# Designing a helical minibinder against UPF0251 protein HPP69_07815

The site on UPF0251 protein HPP69_07815 poses a mixed chemical problem: aromatic and aliphatic side chains lie among charged groups and exposed backbone, so a binder must cover nonpolar surface without stranding polar atoms. The structures and binding effects described here are computed estimates, not measurements.

Target sequence: MPRPKKPRHCGCNMQGQAFKPSGTPLSRLEHISLEQDELEALKLGDYDGLTQEEAGQKMGVSRGTVQRLLNSARKKVARALFARAALILK

Starting design, a 90-residue minibinder: SEAQEELKNKAAEAFDKFLAGGGSPEAEEDAARDLYRGGMEVLEKMRERGEISTAQYEAEKNVVDARKRGASLVRLATTLMIAVLHALNS

Backbone model:
Amino acid sequence: MPRPKKPRHCGCNMQGQAFKPSGTPLSRLEHISLEQDELEALKLGDYDGLTQEEAGQKMGVSRGTVQRLLNSARKKVARALFARAALILK
Amino acid sequence: SEAQEELKNKAAEAFDKFLAGGGSPEAEEDAARDLYRGGMEVLEKMRERGEISTAQYEAEKNVVDARKRGASLVRLATTLMIAVLHALNS
């Protein structure tokens, strides 16, 4: 009988969170959504400090896929900051 | 949370400063210094409010310090965002 597996890694409870400006209701902000794979790539690279190859091994994808996820995710973060939009962590 | 909104505000201010400085490497360095200071203030206020312990604050500071060397403004913002979320989930 297989046991349920709970991955132990930092930031695993980030789903559903938002970074938004103060004083504006979420319903009035443009929403920029960070997908789960994008968030995982950011966490592994920018918080855990893994190389793209190491992150790819952990995610089960190629290093090139990690690079594309990081590029997409960082573009979204920058846009949310510049446009004062809400960044939603899917 | 209040910490997530405070960080978003600090990061947006740093991005505004970077753009006001013409996007130069010098403007990026100045903005990164402001972002680091602002992000550490958010974590410190979390500790002061009792949301995290001193040990948790130091752990997040160590991660941020390790990742900030050579990091772009966007990557530093990402590291800080994840650090705040990680601290809240501790």
């Amino acid at each position: 009988m297989p046991r349920p597996k709970k991955p132990r890694h930092c930031g695993c409870n980030m789903q559903g969170q938002a970074f938004k400006p103060s004083g504006t209701p979420l319903s009035r902000l443009e929403h920029i959504s960070l997908e789960q794979d994008e968030l995982e790539a950011l966490k592994l690279g920018d918080y855990d400090g893994l190389t793209q190859e190491e992150a790819g091994q952990k995610m089960g994808v190629s290093r090139g896929t990690v690079q594309r996820l990081l590029n997409s995710a960082r573009k979204k973060v920058a846009r949310a900051l510049f446009a004062r939009a809400a960044l939603i962590l899917k | 949370s209040e910490a997530q909104e405070e960080l978003k505000n600090k990061a947006a201010e740093a991005f505004d400063k970077f753009l006001a400085g013409g996007g130069s490497p010098e403007a990026e360095e100045d903005a990164a210094r402001d972002l680091y200071r602002g992000g550490m203030e958010v974590l410190e206020k979390m500790r002061e409010r009792g949301e995290i312990s001193t040990a948790q604050y130091e752990a997040e500071k160590n991660v941020v310090d390790a990742r900030k060397r050579g990091a772009s403004l966007v990557r530093l913002a990402t590291t800080l965002m994840i650090a705040v979320l990680h601290a809240l989930n501790s």

The binder's first helix runs past the target's Phe19, Lys20 and Leu81. Its third meets the target's Tyr47, and its fourth reaches from the target's Asp46 to Phe19. Substitutions always refer to the binder.

## Trial 1: T79I

The binder's Thr79 hydrogen-bonds to the backbone of the target's Asp46. If T79I is introduced, predicted binding stays about the same, and the starting design is kept. Isoleucine rests against Asp46, while the binder's Arg67 gains a bond to that backbone, which may compensate for the missing hydroxyl.

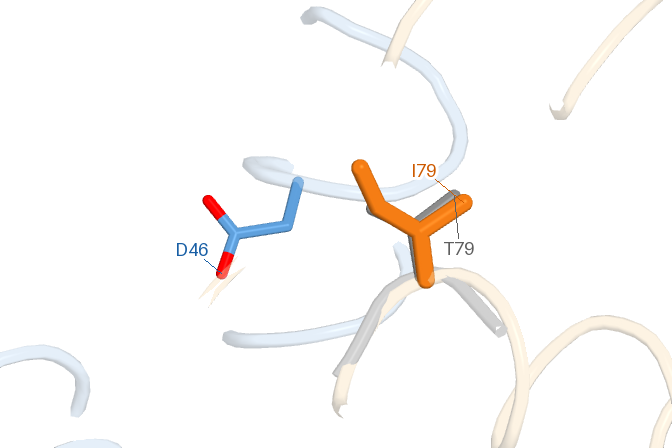
T79I beside the target's Asp46, with the old side chain gray, the new one orange and target residues blue. Only one of the repeated predictions is pictured each time, with dashes for its possible hydrogen bonds; only those that persist from model to model count as bonds in the text.

## Trial 2: R67K and T78L

The binder's Arg67 hydrogen-bonds to the backbone of the target's Tyr47 and Asp48, and its Thr78 sits against the target's Leu42 and Asp46. Together, R67K and T78L are predicted to be strongly destabilizing for binding and are dropped. The model finds no reliable placement for the binder. Lost backbone bonds or crowding at position 78 could be responsible.

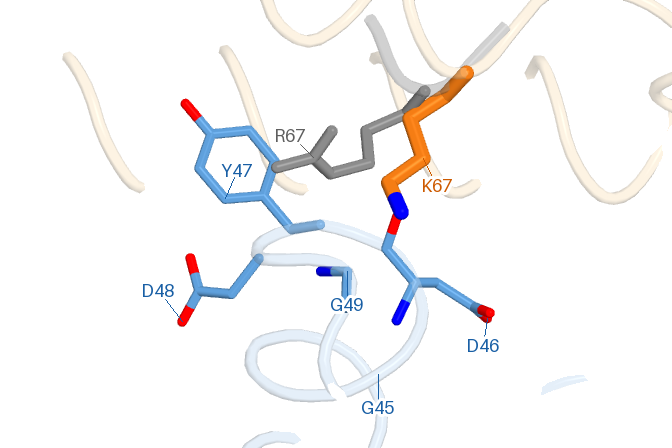
R67K with the target's Gly45 through Gly49.

## Trial 3: M81L and L85I

The binder's Met81 touches the target's Phe19 and Leu87, and its Leu85 touches the target's Phe19 and Leu89. With M81L and L85I, predicted affinity falls, so neither is kept. Isoleucine retains its partners, but the new leucine no longer reaches the target's Leu87. Methionine's length may matter, although the substitutions are not tested separately.

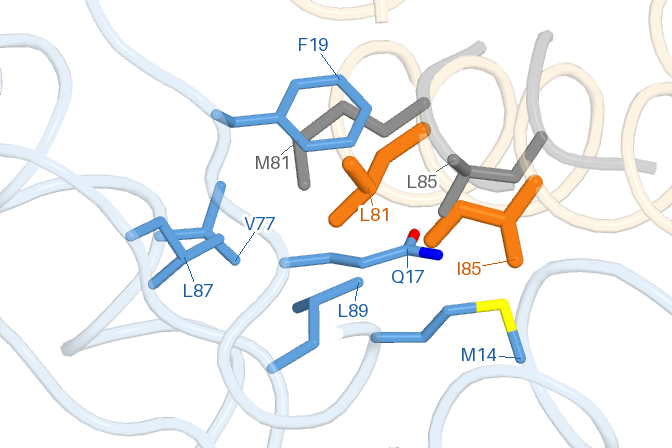
M81L and L85I near the target's Phe19, Leu87 and Leu89.

## Trial 4: L85A

The binder's Leu85 lies on the target's Phe19 and Leu89. L85A, placed in the best design so far, leaves predicted binding about where it was and is not adopted. Alanine gives up those contacts and touches the target's Met14, suggesting that leucine's bulk is dispensable.

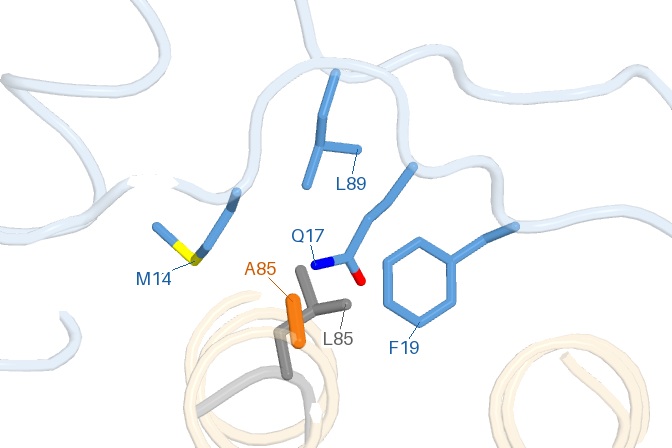
L85A among the target's Met14, Gln17, Phe19 and Leu89.

## Trial 5: T78Y

The binder's Thr78 nestles against the target's Leu42 and Asp46. Compared with the best design so far, the T78Y variant is predicted to bind far worse and is discarded. No dependable bound structure emerges, probably because the ring is too large for threonine's space.

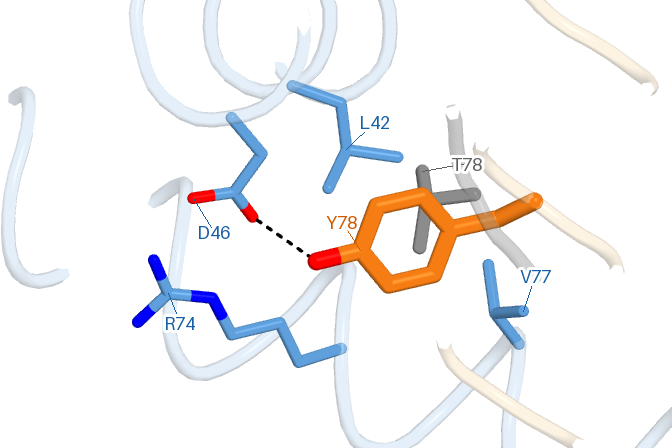
T78Y with the target's Leu42, Asp46, Arg74 and Val77.

## Trial 6: M81N

The next change, M81N, replaces the binder methionine that contacts the target's Phe19 and Leu87. The outcome is a steep decline in predicted binding, and methionine stays. The binder's position becomes uncertain. A short polar amide presumably can neither fill this nonpolar patch nor find hydrogen-bond partners there.

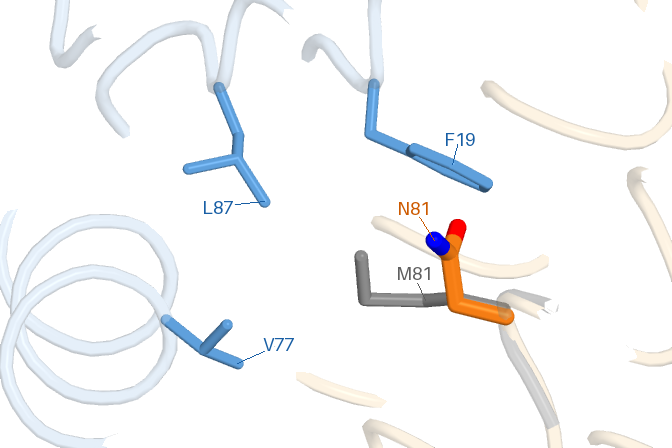
M81N laid onto the earlier design's pose, with the target's Phe19, Val77 and Leu87.

## Trial 7: Q4K

The binder's Gln4 touches the target's Phe19 and hydrogen-bonds to its Gln17 and the backbone of Ala18. If Q4K is introduced, predicted binding improves, and this becomes the best design so far. Lysine lies against Ala18 and Phe19 without those bonds in this model. Its hydrocarbon stem may cover the strand well, though the contacts do not clearly explain the gain.

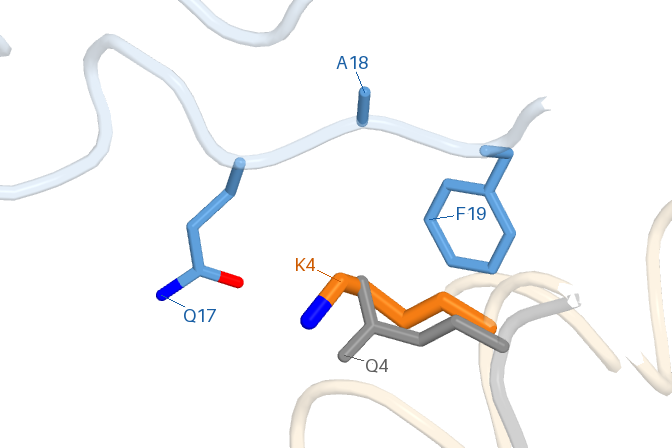
Q4K beside the target's Gln17, Ala18 and Phe19.

## Trial 8: E60K

The binder's Glu60 hydrogen-bonds to the target's Tyr47. E60K is predicted to destabilize binding severely and is not carried forward. The model cannot settle on a bound arrangement. Carboxylate accepts a hydrogen bond from a tyrosine hydroxyl and lysine's charged amine cannot, which may explain the loss.

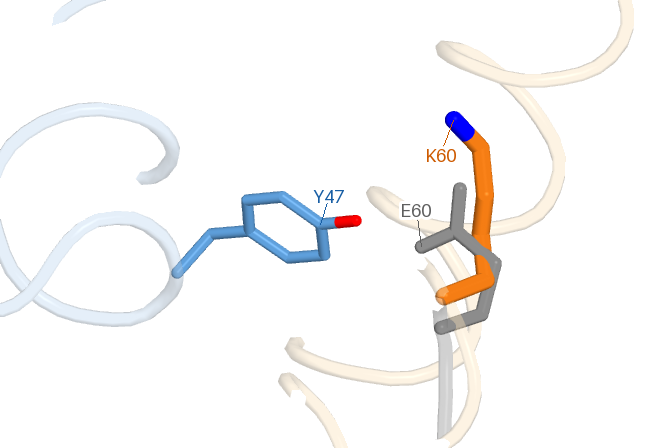
E60K near the target's Tyr47.

## Trial 9: K8E and R67F

The binder's Lys8 touches the target's Phe19, Lys20, Pro21, Ala80 and Leu81, while its Arg67 bonds to the backbone of the target's Tyr47 and Asp48. Under K8E and R67F, predicted affinity holds roughly steady, and the pair is set aside. Glutamate touches only Lys20 and Pro21. Phenylalanine covers the target's Asp46, Tyr47 and Gly49 without hydrogen bonds, so packing may be able to stand in for them, or the substitutions may offset each other.

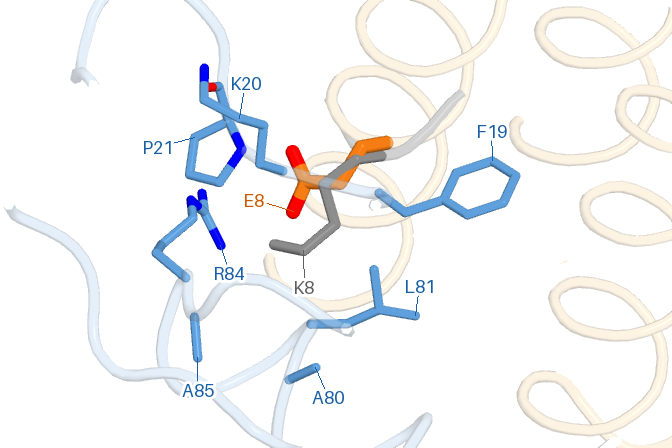
K8E with the target's Phe19, Lys20, Pro21 and Leu81.

## Trial 10: A83F and L85A

The binder's Ala83 sits against the target's Tyr47, and its Leu85 against the target's Phe19 and Leu89. Placed in the best design so far, A83F and L85A shift predicted binding sharply for the worse and are dropped. No trustworthy complex results. Since L85A alone was neutral in the starting design, the likelier cause is the new ring crowding Tyr47.

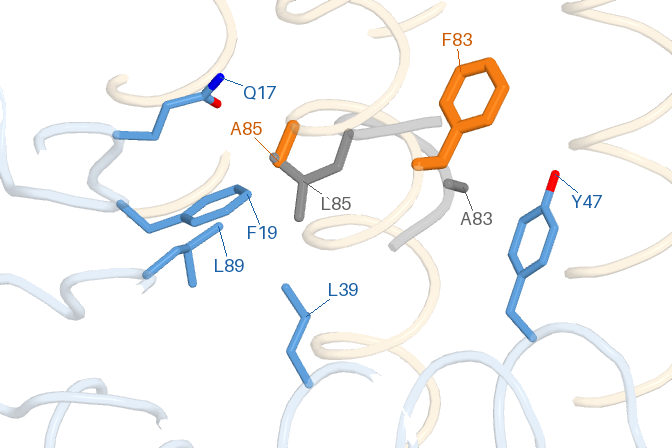
A83F and L85A laid onto the earlier design's pose, with the target's Phe19, Tyr47 and Leu89.

## Trial 11: E5S and E60Y

The binder's Glu5 forms a salt bridge with the target's Lys20, and its Glu60 bonds to the target's Tyr47. The variant with E5S and E60Y is judged far worse in predicted binding and is not kept. Its docking is unresolved. Removing Glu60 again coincides with a large loss, but the missing salt bridge could also contribute.

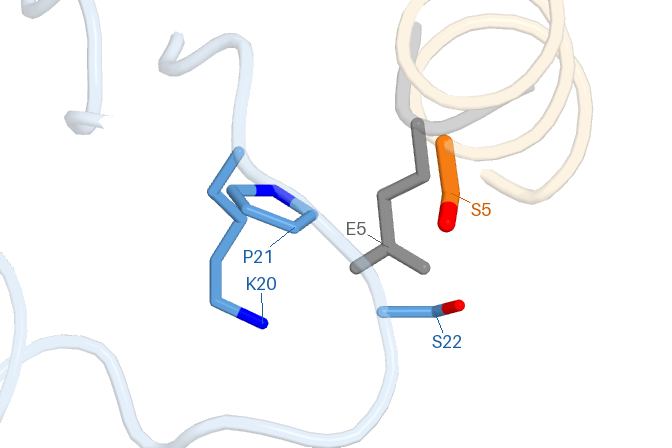
E5S beside the target's Lys20, Pro21 and Ser22.

## Trial 12: K4Y and A12F

K4Y changes the binder lysine lying on the target's Ala18 and Phe19, and A12F changes an alanine that only grazes the target's Leu81. The outcome is a large predicted decline, and both are discarded. Tyrosine keeps lysine's partners, while phenylalanine reaches the target's Phe19 through Pro21, Leu81 and Arg84. However, the binder's Glu5 loses its salt bridge and its Asn9 loses a bond to the target's Ser22 backbone. The added bulk may displace the first helix.

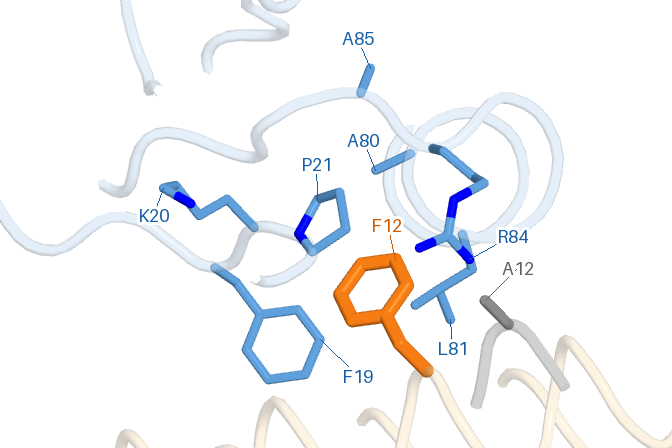
A12F among the target's Phe19, Pro21, Leu81 and Arg84.

## Trial 13: L85Y

The binder's Leu85 contacts the target's Phe19 and Leu89. If L85Y is introduced, predicted binding is impaired, so leucine remains. Tyrosine keeps both partners and adds the target's Gln17. The contacts do not explain the loss, though a large ring may fit awkwardly here.

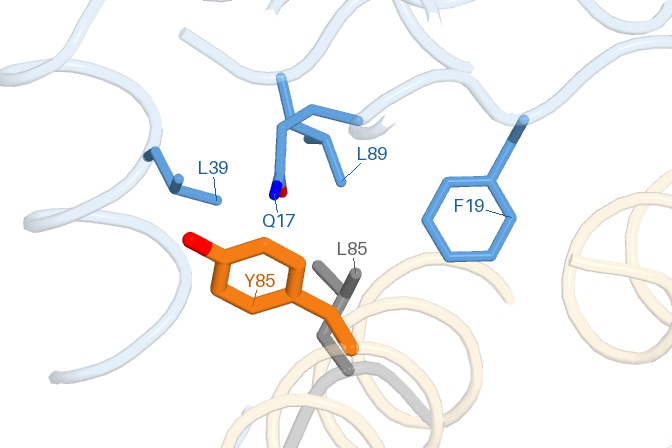
L85Y with the target's Gln17, Phe19, Leu39 and Leu89.

## Trial 14: F15Y and R67L

The binder's Phe15 lies on the target's Leu81 and Phe82, and its Arg67 spans the target's Asp46 through Gly49. F15Y with R67L is predicted to be strongly destabilizing for binding, and neither is retained. Tyrosine loses Leu81, and the new leucine makes no lasting contact with the target. Either a hydroxyl on a nonpolar patch or inadequate reach at position 67 could be to blame.

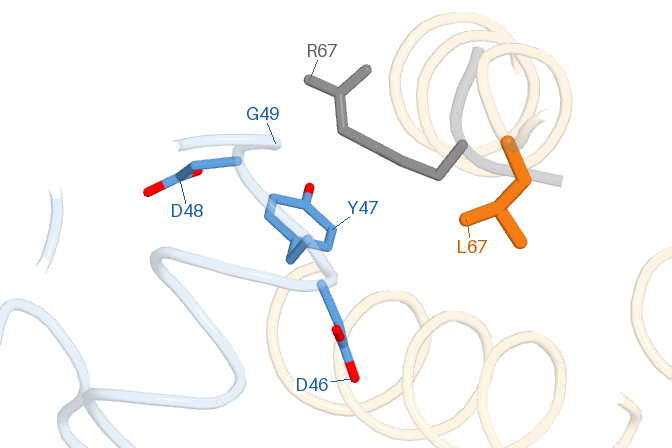
R67L near the target's Asp46, Tyr47, Asp48 and Gly49.

## Trial 15: L19R and L85V

The binder's Leu19 touches the target's Phe82, and its Leu85 touches the target's Phe19 and Leu89. Through L19R and L85V, predicted affinity rises, making this the best design so far. Arginine stays on Phe82, where its charge could interact with the ring. Valine keeps Phe19 and trades Leu89 for the target's Met14 and Gln17, perhaps a more comfortable fit. Neither substitution can be credited alone.

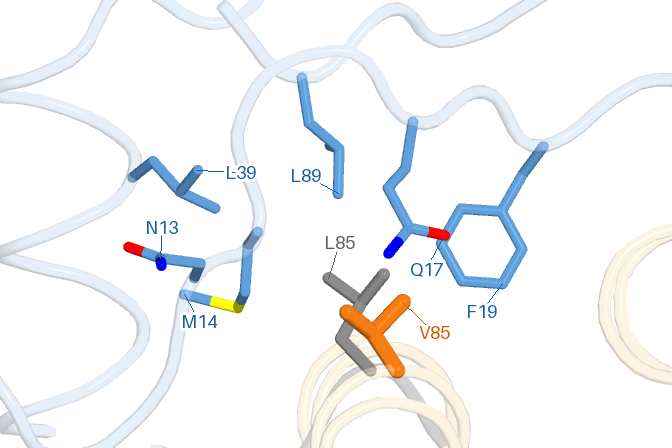
L85V among the target's Met14, Gln17, Phe19 and Leu89.

## Trial 16: K8F

The binder's Lys8 lies along the target's Phe19 through Pro21 and Leu81, bonding to the backbone of the target's Ala80 and Ala85. K8F, placed in the best design so far, shifts predicted binding favorably and is carried forward. The ring keeps the packing partners and also presses on the target's Ala80, Arg84 and Ala85, while the binder's Asp16 gains a salt bridge to Arg84. Fuller filling of this largely nonpolar hollow probably outweighs the lost hydrogen bonds.

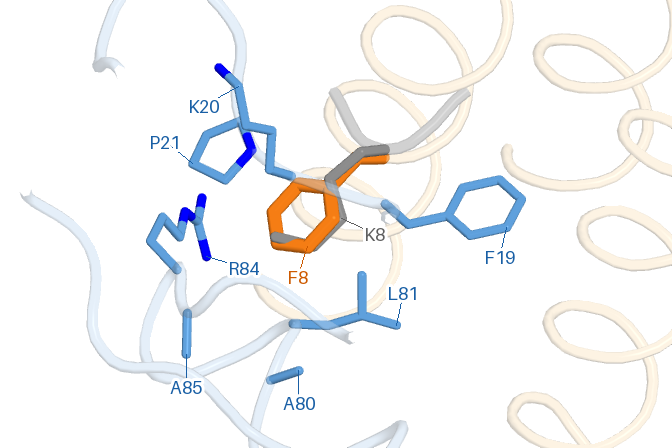
K8F with the target's Phe19, Pro21, Ala80, Leu81, Arg84 and Ala85.

## Trial 17: V85L and H86F

The binder's Val85 touches the target's Met14 and Phe19, and its His86 hydrogen-bonds to the target's Tyr47. The variant with V85L and H86F is judged about equivalent in predicted binding and is not adopted. Leucine contacts the target's Met14 and Leu89, and phenylalanine its Met14, Lys43 and Tyr47. This packing may balance the lost hydrogen bond and the binder's Lys4 leaving the target's strand.

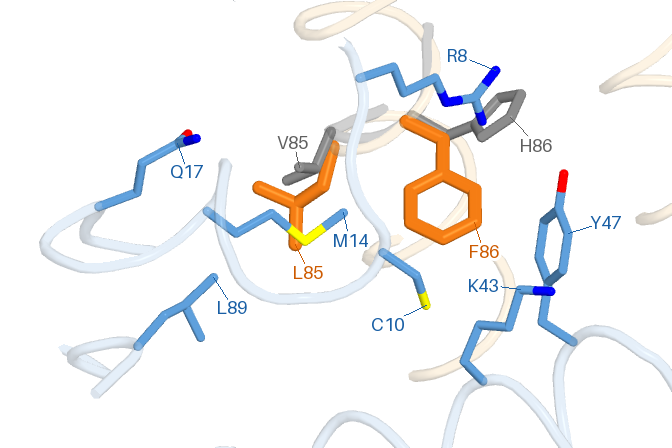
V85L and H86F near the target's Met14, Lys43, Tyr47 and Leu89.

## The final design

The best design overall comes from trial 16 and carries Q4K, K8F, L19R and L85V. It is predicted to bind far better than the starting design, with a confidently modelled interface in which its Lys4 also hydrogen-bonds to the target's Gln17.

Final sequence: SEAKEELFNKAAEAFDKFRAGGGSPEAEEDAARDLYRGGMEVLEKMRERGEISTAQYEAEKNVVDARKRGASLVRLATTLMIAVVHALNS

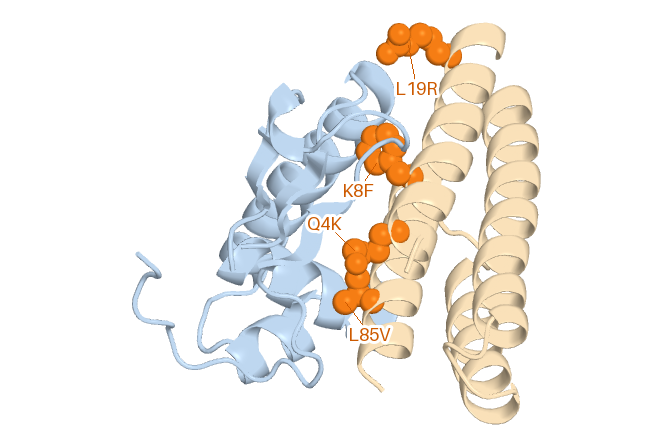
The final complex, with the target pale blue, the binder pale orange and side chains that differ from the start as orange spheres.

## What this target wants from a binder

Around the target's Phe19, the predictions favor fitted nonpolar packing: phenylalanine at binder position 8, methionine at 81 and the long stem of lysine at 4. Position 85 accepts small or medium aliphatic residues, with valine favored in combination with Arg19. The binder's Phe15 covers the target's Leu81 and Phe82, and its Glu5 and Asp16 pair with the target's Lys20 and Arg84.

Around the target's Asp46 and Tyr47, the predictions favor keeping glutamate at binder position 60 and compact residues at 78 and 83. Position 67 appears to need reach, supplied by arginine or possibly phenylalanine. The hydrogen bonds from binder positions 79 and 86 look replaceable.

The predictions argue against asparagine at 81, lysine at 60, tyrosine at 78 or 85 and, on evidence from paired substitutions only, phenylalanine at 12 or 83. Added contacts alone are a poor guide, since an aromatic ring seems to help only where the site has room for it.